# Tuning an antibody against a CdiI immunity protein

The target is a CdiI immunity protein domain-containing protein from Acidobacteriota.

Target sequence: MLKRRAAVKKRYGRFFDQVSEILFRNDPIGINFEDNTDEYEPEVETILPRLSECNSHEDVLLVVHEEFRKWFNGDAGPRTNYTRISQEIWDAWQRSELKSKTWQ

Starting antibody Fv, numbered sequentially along each chain: VH: QVQLVQSGAEVVKPGASVKVSCKASGYIFGRSIYHWVRQAPGQGLEWIGSIINRLGNANYAQKFQGRATLTVDTSISTAYMELSRLRSDDTAVYYCTRWDFDGEHQDKVWGKGTTVTVSS VL: DIVMTQTPLSLSVTPGQPASISCKSSQSLRFSDGDTELSWYLQKPGQSPQSLIYKLSNRYSGVPDRFSGSGSGTDFTLKISRVEAEDVGVYYCGQDFDSVKTFGSGTKVEIK

The predicted pose of the binder on its target:
């Protein structure tokens, strides 16, 4: 678990932290405290490798919701809870250098 | 290992309210959801609702909407279930169960139950 | 709410023989990622429930490998390959697919 997360952090660099911040700030499950900024890193770890397959915000929404459902089952809530998060991730992905590198 | 310690048995009159507590002890990880399940004498399991650890986001079975209130006090790692306007068919053992969503803590840990008897 | 229908109501099993418990949901419990969000629980006499199986077929830590879960999107089976005395109790299926959880009515397993 920790080894895999470290590998994803290394591969994605600052983008990992950016997506982690998006999830923490939006807190779709409601588990955050003021000082647990890493609480959604498990979801970041599984979302990031799937972004290279995405061609739209809607693809990102599906990926994000699926990964949250894998962790939380039905307690993740409906897909519509993830619309803003997925748009923010999509926008960040489109601006990243990693999009062009990852697809190569 | 996480253990759930529930408050003691209650005998209450119809029309009153009851508040059952569920305190988590041992290793406590932050990614958890508390669920409440009851079991009337000789009957099966009936889900009441769930609450996420901190924000008071709660889901309820339709049967309990408006009567049950779930809360969490994260400072003392304690979940609460309050049931109002009690009637005799609310007599049951009330269980809390904590669902941990970390790889090492995938288990649902169950409390030992709190017997609530509604008697006139 | 998702209705969970469980059969049989009770089983009487000779020690060492297999047992099979059926559970049926009113709608598919399969999510788009391929996971089927069904759990199995055991309540031994005088005890609180304990969790056995999550996501259709995954055993929790400490659950013996004689327990196995299987099924489709709406039809599910818990099998005990060789029933032991410690397996006595009431077995429940429950769905984790929705935020509003529901259980089957229970199957009592006894040794004859």
């Amino acid at each position: 678990m920790l080894k895999r997360r470290a590998a994803v952090k290394k591969r994605y660099g600052r983008f990992f932290d950016q997506v982690s911040e998006i999830l923490f700030r939006n807190d779709p499950i409601g588990i955050n405290f003021e000082d647990n900024t890493d609480e959604y890193e498990p979801e970041v770890e599984t979302i990031l490798p799937r972004l290279s397959e995405c061609n739209s915000h809607e693809d990102v929404l599906l990926v994000v919701h699926e990964e949250f459902r894998k962790w939380f089952n039905g307690d993740a809530g409906p897909r519509t809870n993830y619309t803003r998060i997925s748009q923010e991730i999509w926008d960040a992905w489109q601006r990243s250098e990693l999009k062009s590198k990852t697809w190569q | 290992q996480v253990q759930l310690v529930q408050s003691g048995a209650e005998v209450v009159k119809p029309g009153a309210s009851v508040k059952v507590s569920c305190k988590a002890s041992g290793y406590i990880f932050g990614r958890s959801i508390y669920h409440w399940v009851r079991q009337a004498p000789g009957q099966g399991l009936e889900w009441i609702g769930s609450i996420i650890n901190r924000l008071g986001n709660a889901n309820y079975a339709q049967k309990f909407q408006g009567r049950a209130t779930l809360t969490v006090d994260t400072s003392i790692s304690t979940a609460y279930m309050e049931l109002s306007r009690l009637r005799s068919d609310d007599t049951a053992v009330y269980y809390c169960t904590r669902w941990d969503f970390d790889g090492e803590h995938q288990d649902k840990v169950w409390g030992k139950g709190t017997t609530v008897t509604v008697s006139s | 709410d998702i209705v969970m229908t469980q059969t049989p109501l009770s089983l009487s099993v000779t020690p060492g023989q297999p047992a099979s418990i059926s559970c049926k949901s009113s709608q598919s419990l399969r999510f788009s990622d391929g996971d089927t969000e069904l759990s199995w629980y055991l309540q031994k006499p005088g005890q609180s429930p304990q969790s056995l199986i999550y996501k259709l077929s995954n055993r929790y830590s400490g659950v013996p490998d004689r327990f196995s879960g299987s099924g489709s999107g709406t039809d599910f089976t818990l099998k005990i390959s060789r029933v032991e005395a410690e397996d006595v109790g009431v077995y429940y299926c429950g769905q984790d697919f929705d935020s509003v959880k529901t259980f089957g009515s229970g199957t009592k397993v006894e040794i004859k």

All structures and binding outcomes here are computed predictions, not measurements.

## 1. Heavy R31H, light F31R

Does this variant bind better or worse than the starting design?

Result: Worse; predicted binding drops. Heavy R31, in CDR-H1, packs against target I31, E39, P42 and F72, hydrogen-bonds to E39's backbone and forms a salt bridge with E43. Histidine loses much of that packing and reduces the bridge to a hydrogen bond. In CDR-L1, light F31 lies against target H65, E66 and R69, and arginine there puts like charges together. The pose shifts, and the start remains the working design.

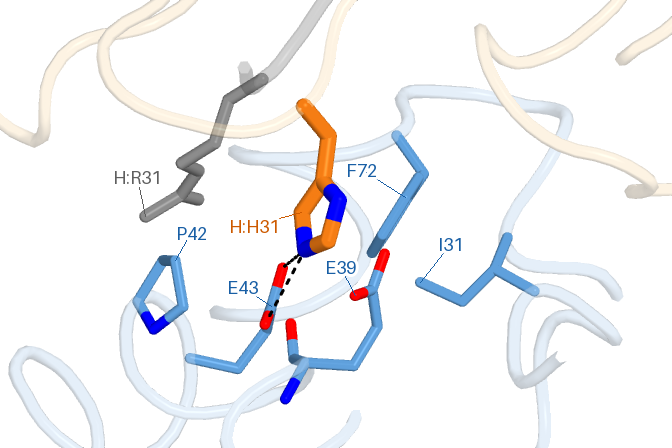
Heavy R31H near target E39, E43 and F72, with the old side chain gray, the new one orange and target residues blue. The close-ups each come from a single predicted structure, whose polar contacts are dashed; some don't hold up in repeat predictions, and the text doesn't count them.

## 2. Heavy R31F, light D98H

What happens to affinity with these mutations?

Result: Predicted affinity falls sharply. The model cannot place this variant reliably. Light D98, in CDR-L3, only grazes target G74, so the likelier cause is phenylalanine's inability to pair with target E43.

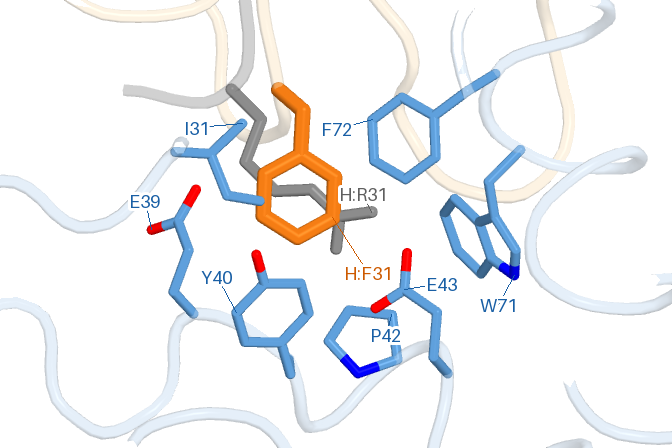
Heavy R31F with target E39, P42, E43 and F72.

## 3. Heavy L55D, light D35E

Which direction does binding move?

Result: Nowhere; the prediction stays flat. Heavy L55, in CDR-H2, rests on target G30, while light D35, in CDR-L1, brushes target K70. Neither replacement holds a contact, suggesting that the originals contribute little.

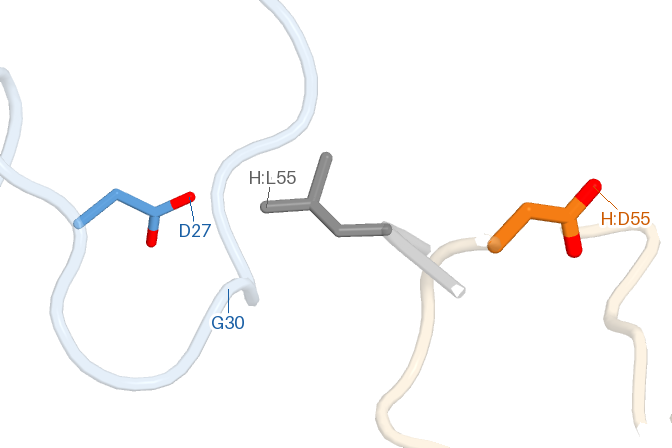
Heavy L55D with target D27 and G30.

## 4. Heavy R31Q, heavy I52L

Do these mutations hurt binding?

Result: Yes, predicted binding suffers badly. No dependable pose emerges. Glutamine lacks arginine's charge and reach, and leucine reshapes a CDR-H2 side chain that fits against target I29 and G30. Either could matter.

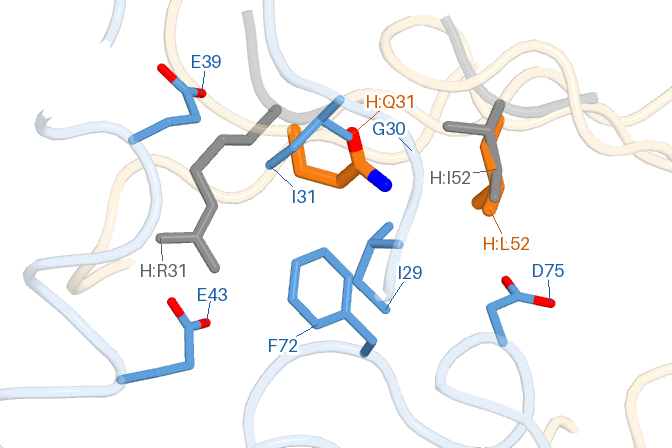
Heavy R31Q and I52L overlaid on the earlier pose, with target I29, G30, E39 and E43.

## 5. Heavy R31N, heavy R54T

Is this pair likely to make the binder stickier?

Result: No, it is predicted to be less sticky. Heavy R54, in CDR-H2, pairs with target D27 and lies along N32 and F33. This design removes both that salt bridge and heavy R31's, and its placement is too uncertain to separate the effects.

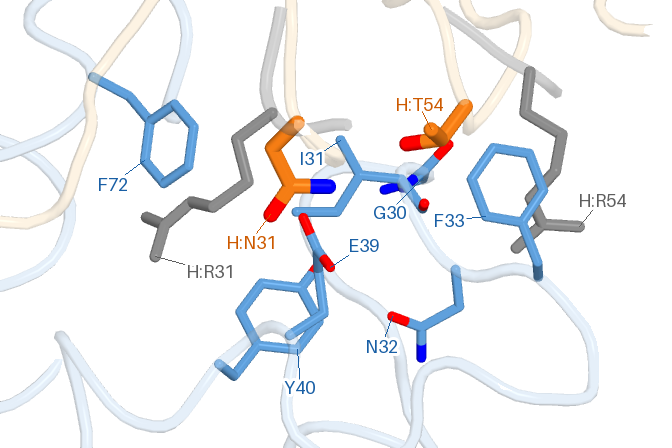
Heavy R31N and R54T overlaid on the earlier pose, with target N32, F33 and E39.

## 6. Light F31H, light S32A

How does this variant compare with the working design?

Result: It probably underperforms, by the prediction. Histidine hydrogen-bonds to target R69 but gives up phenylalanine's packing on H65 and E66. Alanine lacks the hydroxyl through which light S32 bonds to target E66. Both loosen CDR-L1's contact with this helix, which may explain the drop.

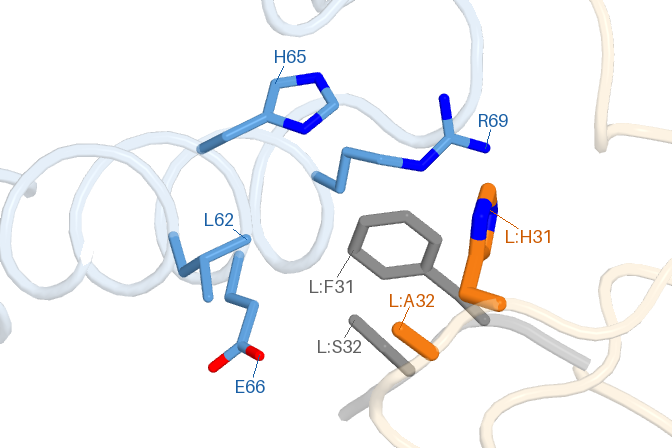
Light F31H and S32A with target H65, E66 and R69.

## 7. Heavy R31M, heavy R54L, heavy L55H

Does this variant bind better or worse?

Result: Much worse; predicted binding drops steeply. Methionine and leucine offer hydrocarbon for packing, but no charge for target E43 or D27. With no trustworthy pose, histidine's effect beside target G30 is unknown.

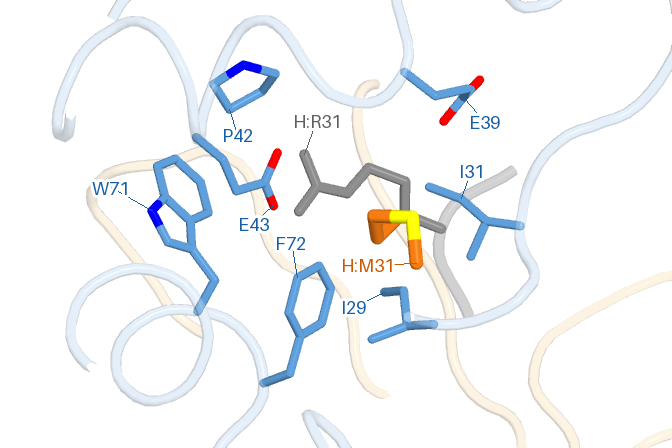
Heavy R31M with target I31, E39, P42 and E43.

## 8. Heavy L55M, light S32N

What happens to affinity here?

Result: Predicted affinity holds steady. Methionine loses leucine's contact with target G30, and asparagine only skims target E66. Serine's hydrogen bond thus seems dispensable, which points toward light F31H in design 6.

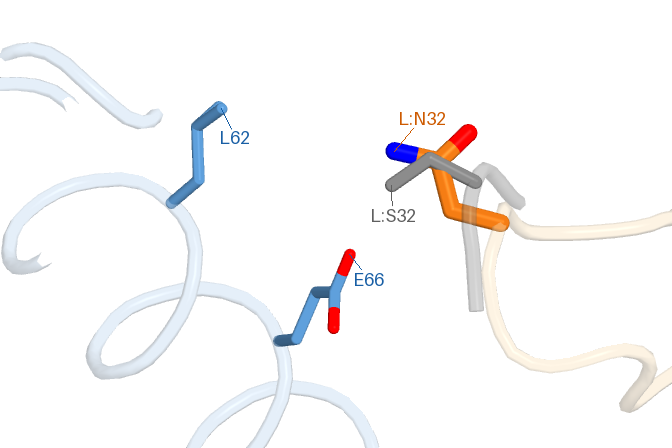
Light S32N with target L62 and E66.

## 9. Heavy N53P, heavy F101N

Which way does binding move?

Result: It stays level in the prediction. Proline gives up a faint touch on target F33. In CDR-H3, heavy F101 packs against target W71 and F72, whereas asparagine reaches only W71. The aromatic ring appears optional here.

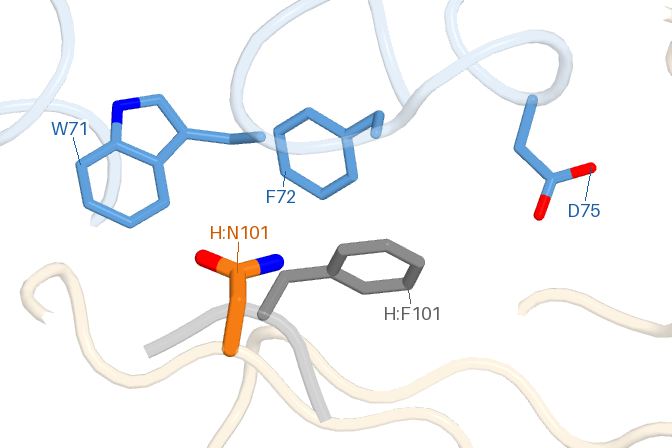
Heavy F101N with target W71, F72 and D75.

## 10. Heavy I52S, light D35Y

Does this pair hurt binding?

Result: No, it is predicted to help. Isoleucine only packs against target I29 and G30, but serine hydrogen-bonds to G30's backbone, and heavy I33 now reaches target I29. A small hydroxyl plausibly suits this loop's exposed backbone. Tyrosine, like aspartate, just brushes target K70, though its share cannot be separated. Both mutations enter the working design.

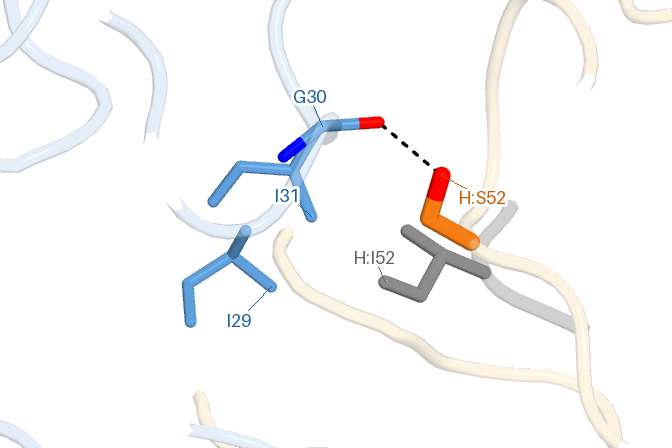
Heavy I52S with target I29, G30 and I31.

## 11. Heavy S32A, heavy R54G, light F97Y

Are these mutations likely to make the binder stickier?

Result: Yes, the prediction is stickier. Glycine sacrifices the salt bridge to target D27, but heavy L55 gains backbone-to-backbone hydrogen bonds with target G30 and N32, and framework residue heavy T74 packs on target F33. Glycine's small size and flexibility may let the loops meet closely. Alanine still grazes target I31, and tyrosine keeps the backbone bond to target R69. All three are carried forward.

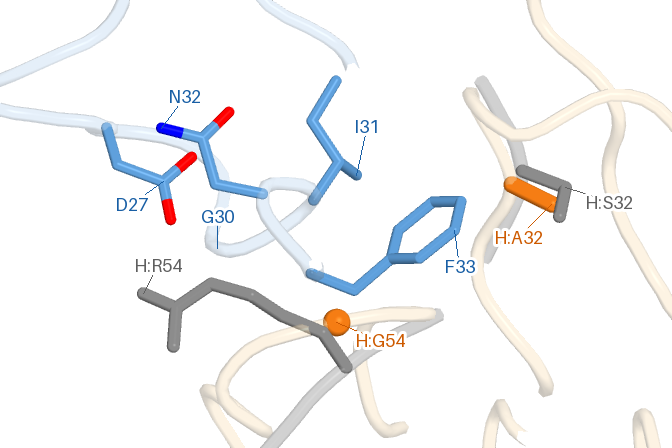
Heavy R54G and S32A with target D27, G30, I31 and N32.

## 12. Heavy R31Y, light D96N

How does this design measure up to the working design?

Result: It is predicted to underperform by a wide margin. Tyrosine keeps contact with target I31 and E39 and bonds to D38, but loses P42, F72 and the E43 salt bridge. In CDR-L3, asparagine preserves aspartate's contacts with target N73 and G74, so suspicion falls mainly on losing arginine.

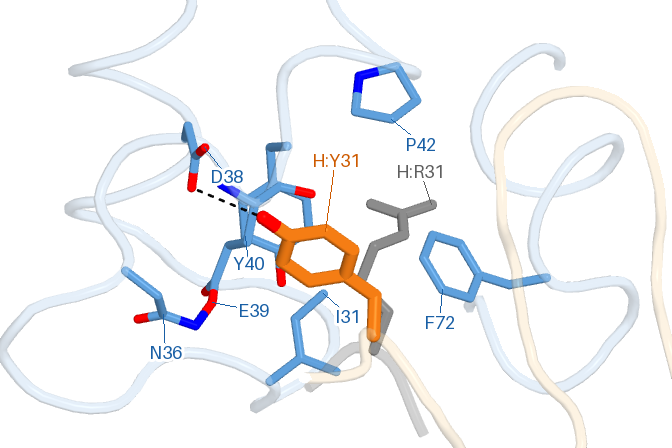
Heavy R31Y with target I31, D38, E39 and F72.

## 13. Heavy A32F, heavy H35F, heavy L55T

Is binding better or worse with these three?

Result: Neither; the prediction is about the same. Heavy F32 hardly reaches target I31, and heavy F35 swaps histidine's hydrogen bond to target D75 for packing. Threonine keeps the backbone bonds and adds hydrogen bonds to target D27 and G30, while heavy I33 leaves target I29. Gains and losses may cancel.

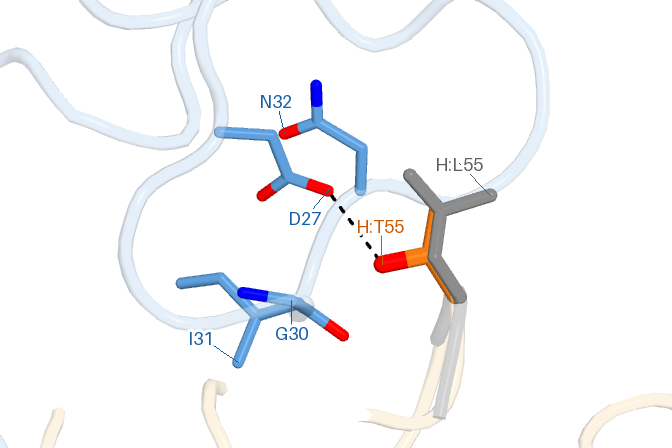
Heavy L55T with target D27, G30 and N32.

## 14. Heavy G30L, light E37V

What do these mutations do to affinity?

Result: Affinity is computed to hold steady. Leucine adds CDR-H1 packing on target E39. Valine stays against target N73 but loses glutamate's salt bridge with R69. That bridge is either minor or offset by the new packing.

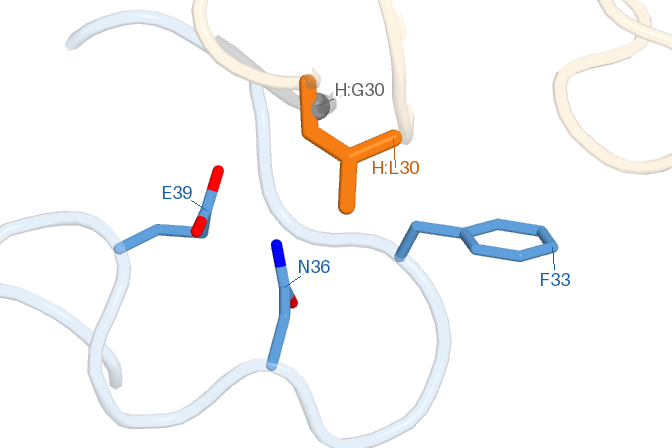
Heavy G30L with target F33, N36 and E39.

## 15. Heavy L55K, heavy G103P

In which direction does binding go?

Result: Upward, according to the model. In CDR-H3, glycine scarcely meets target W71, whereas proline packs against M1, P42 and W71, and heavy F101 regains contact with W71. Proline's ring may both fill this hydrophobic patch and stiffen the loop. Lysine keeps the backbone bond to target G30 but loses the one to N32, making proline the likelier contributor. Both join the working design.

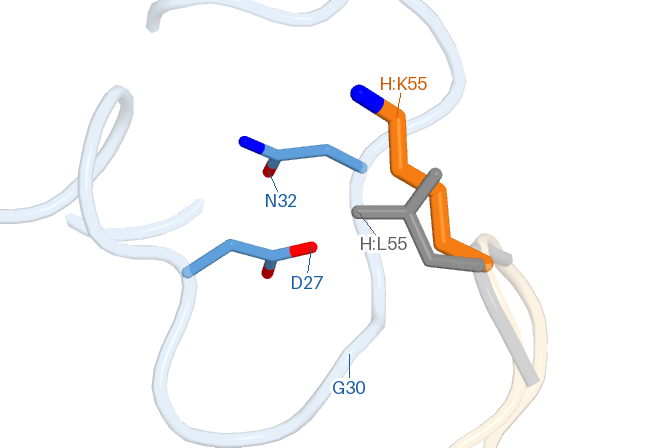
Heavy L55K with target D27, G30 and N32.

## 16. Heavy E104Q, light Y35E

Do these changes harm binding?

Result: No, predicted binding is essentially unchanged. Heavy E104 skims target M1 and L2, and glutamine skims only L2. Light Y35 now packs on target K70, a contact glutamate loses. Both positions seem peripheral.

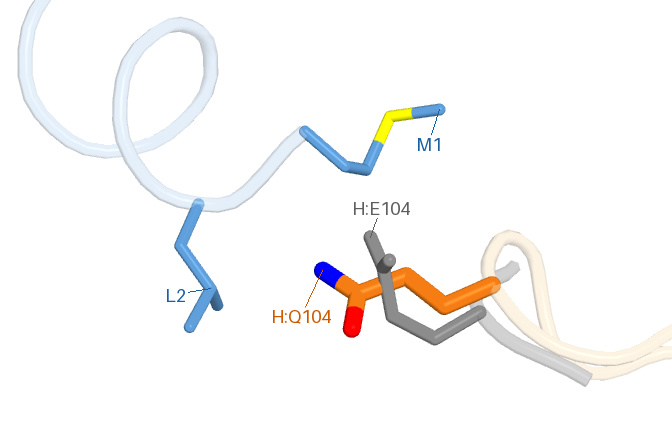
Heavy E104Q with target M1 and L2.

## 17. Heavy S52H, light F31Q

Is this variant likely to be stickier?

Result: No, it is predicted to be far less sticky. Histidine retains serine's bond to target I29's backbone but loses G30, and heavy I33 and N57 both let go of target I29, suggesting crowding. Glutamine hydrogen-bonds to target R69 but loses phenylalanine's packing on E66, as histidine did in design 6. Both mutations may contribute.

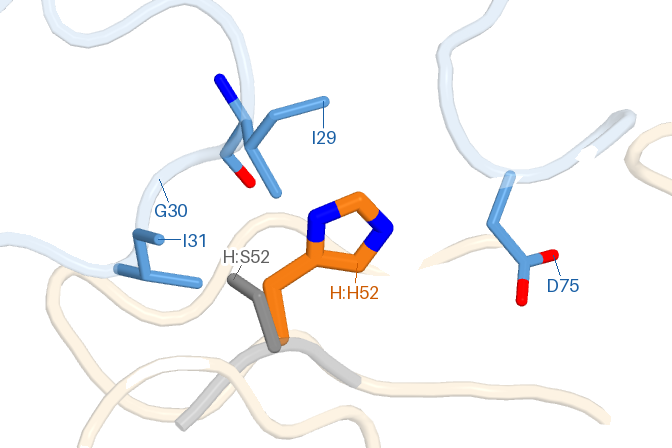
Heavy S52H with target I29, G30 and I31.

## 18. Heavy G30D, heavy I33L

How does this pair fare against the working design?

Result: It probably matches it, going by the model. Aspartate adds packing on target F33, while leucine keeps isoleucine's contact with target D75 but loses I29. The trade looks even.

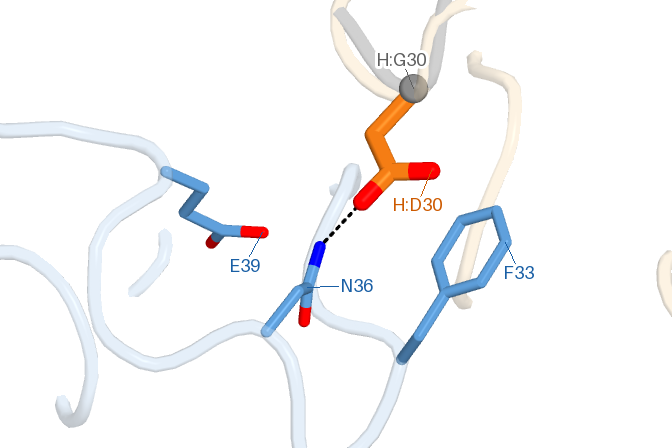
Heavy G30D with target F33, N36 and E39.

## What this target wants

Design 15 is the best overall, with a confidently modelled interface and far better predicted binding than the start. It carries heavy S32A, I52S, R54G, L55K and G103P, plus light D35Y and F97Y.

Final sequence: VH: QVQLVQSGAEVVKPGASVKVSCKASGYIFGRAIYHWVRQAPGQGLEWIGSISNGKGNANYAQKFQGRATLTVDTSISTAYMELSRLRSDDTAVYYCTRWDFDPEHQDKVWGKGTTVTVSS VL: DIVMTQTPLSLSVTPGQPASISCKSSQSLRFSDGYTELSWYLQKPGQSPQSLIYKLSNRYSGVPDRFSGSGSGTDFTLKISRVEAEDVGVYYCGQDYDSVKTFGSGTKVEIK

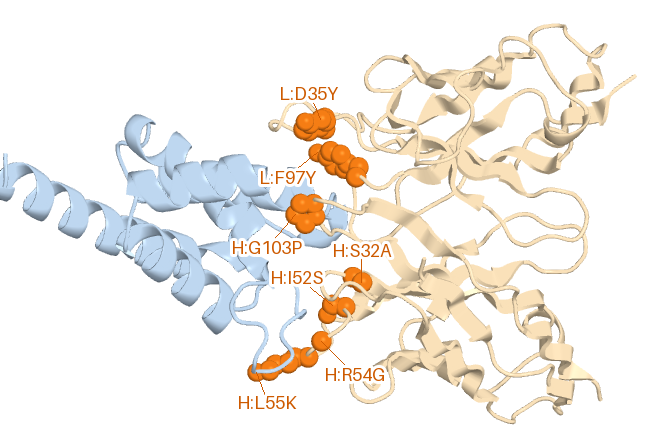
The final complex, with the target pale blue, the binder pale orange and side chains that differ from the start as orange spheres.

The predictions favor arginine at heavy 31, where it combines packing on target I31, P42 and F72 with a salt bridge to E43. They also favor phenylalanine at light 31, against target E66 and R69. Every design replacing either fares worse, although each also carries another mutation.

Along the target loop from P28 to F33, the predictions favor small residues and hydrogen bonds to the backbone, with serine at heavy 52 and glycine at heavy 54. Heavy 55 accepts varied side chains. Proline at heavy 103 appears to suit the patch formed by target M1, P42 and W71. Light D96, Y97 and K101 complete the grip on target R69 and N73 to D75.

The predictions argue against removing the charge facing target E43, placing a positive or polar residue at light 31, and crowding heavy 52. Extra contacts from heavy 30 or 55 bring no clear predicted gain in the combinations tried.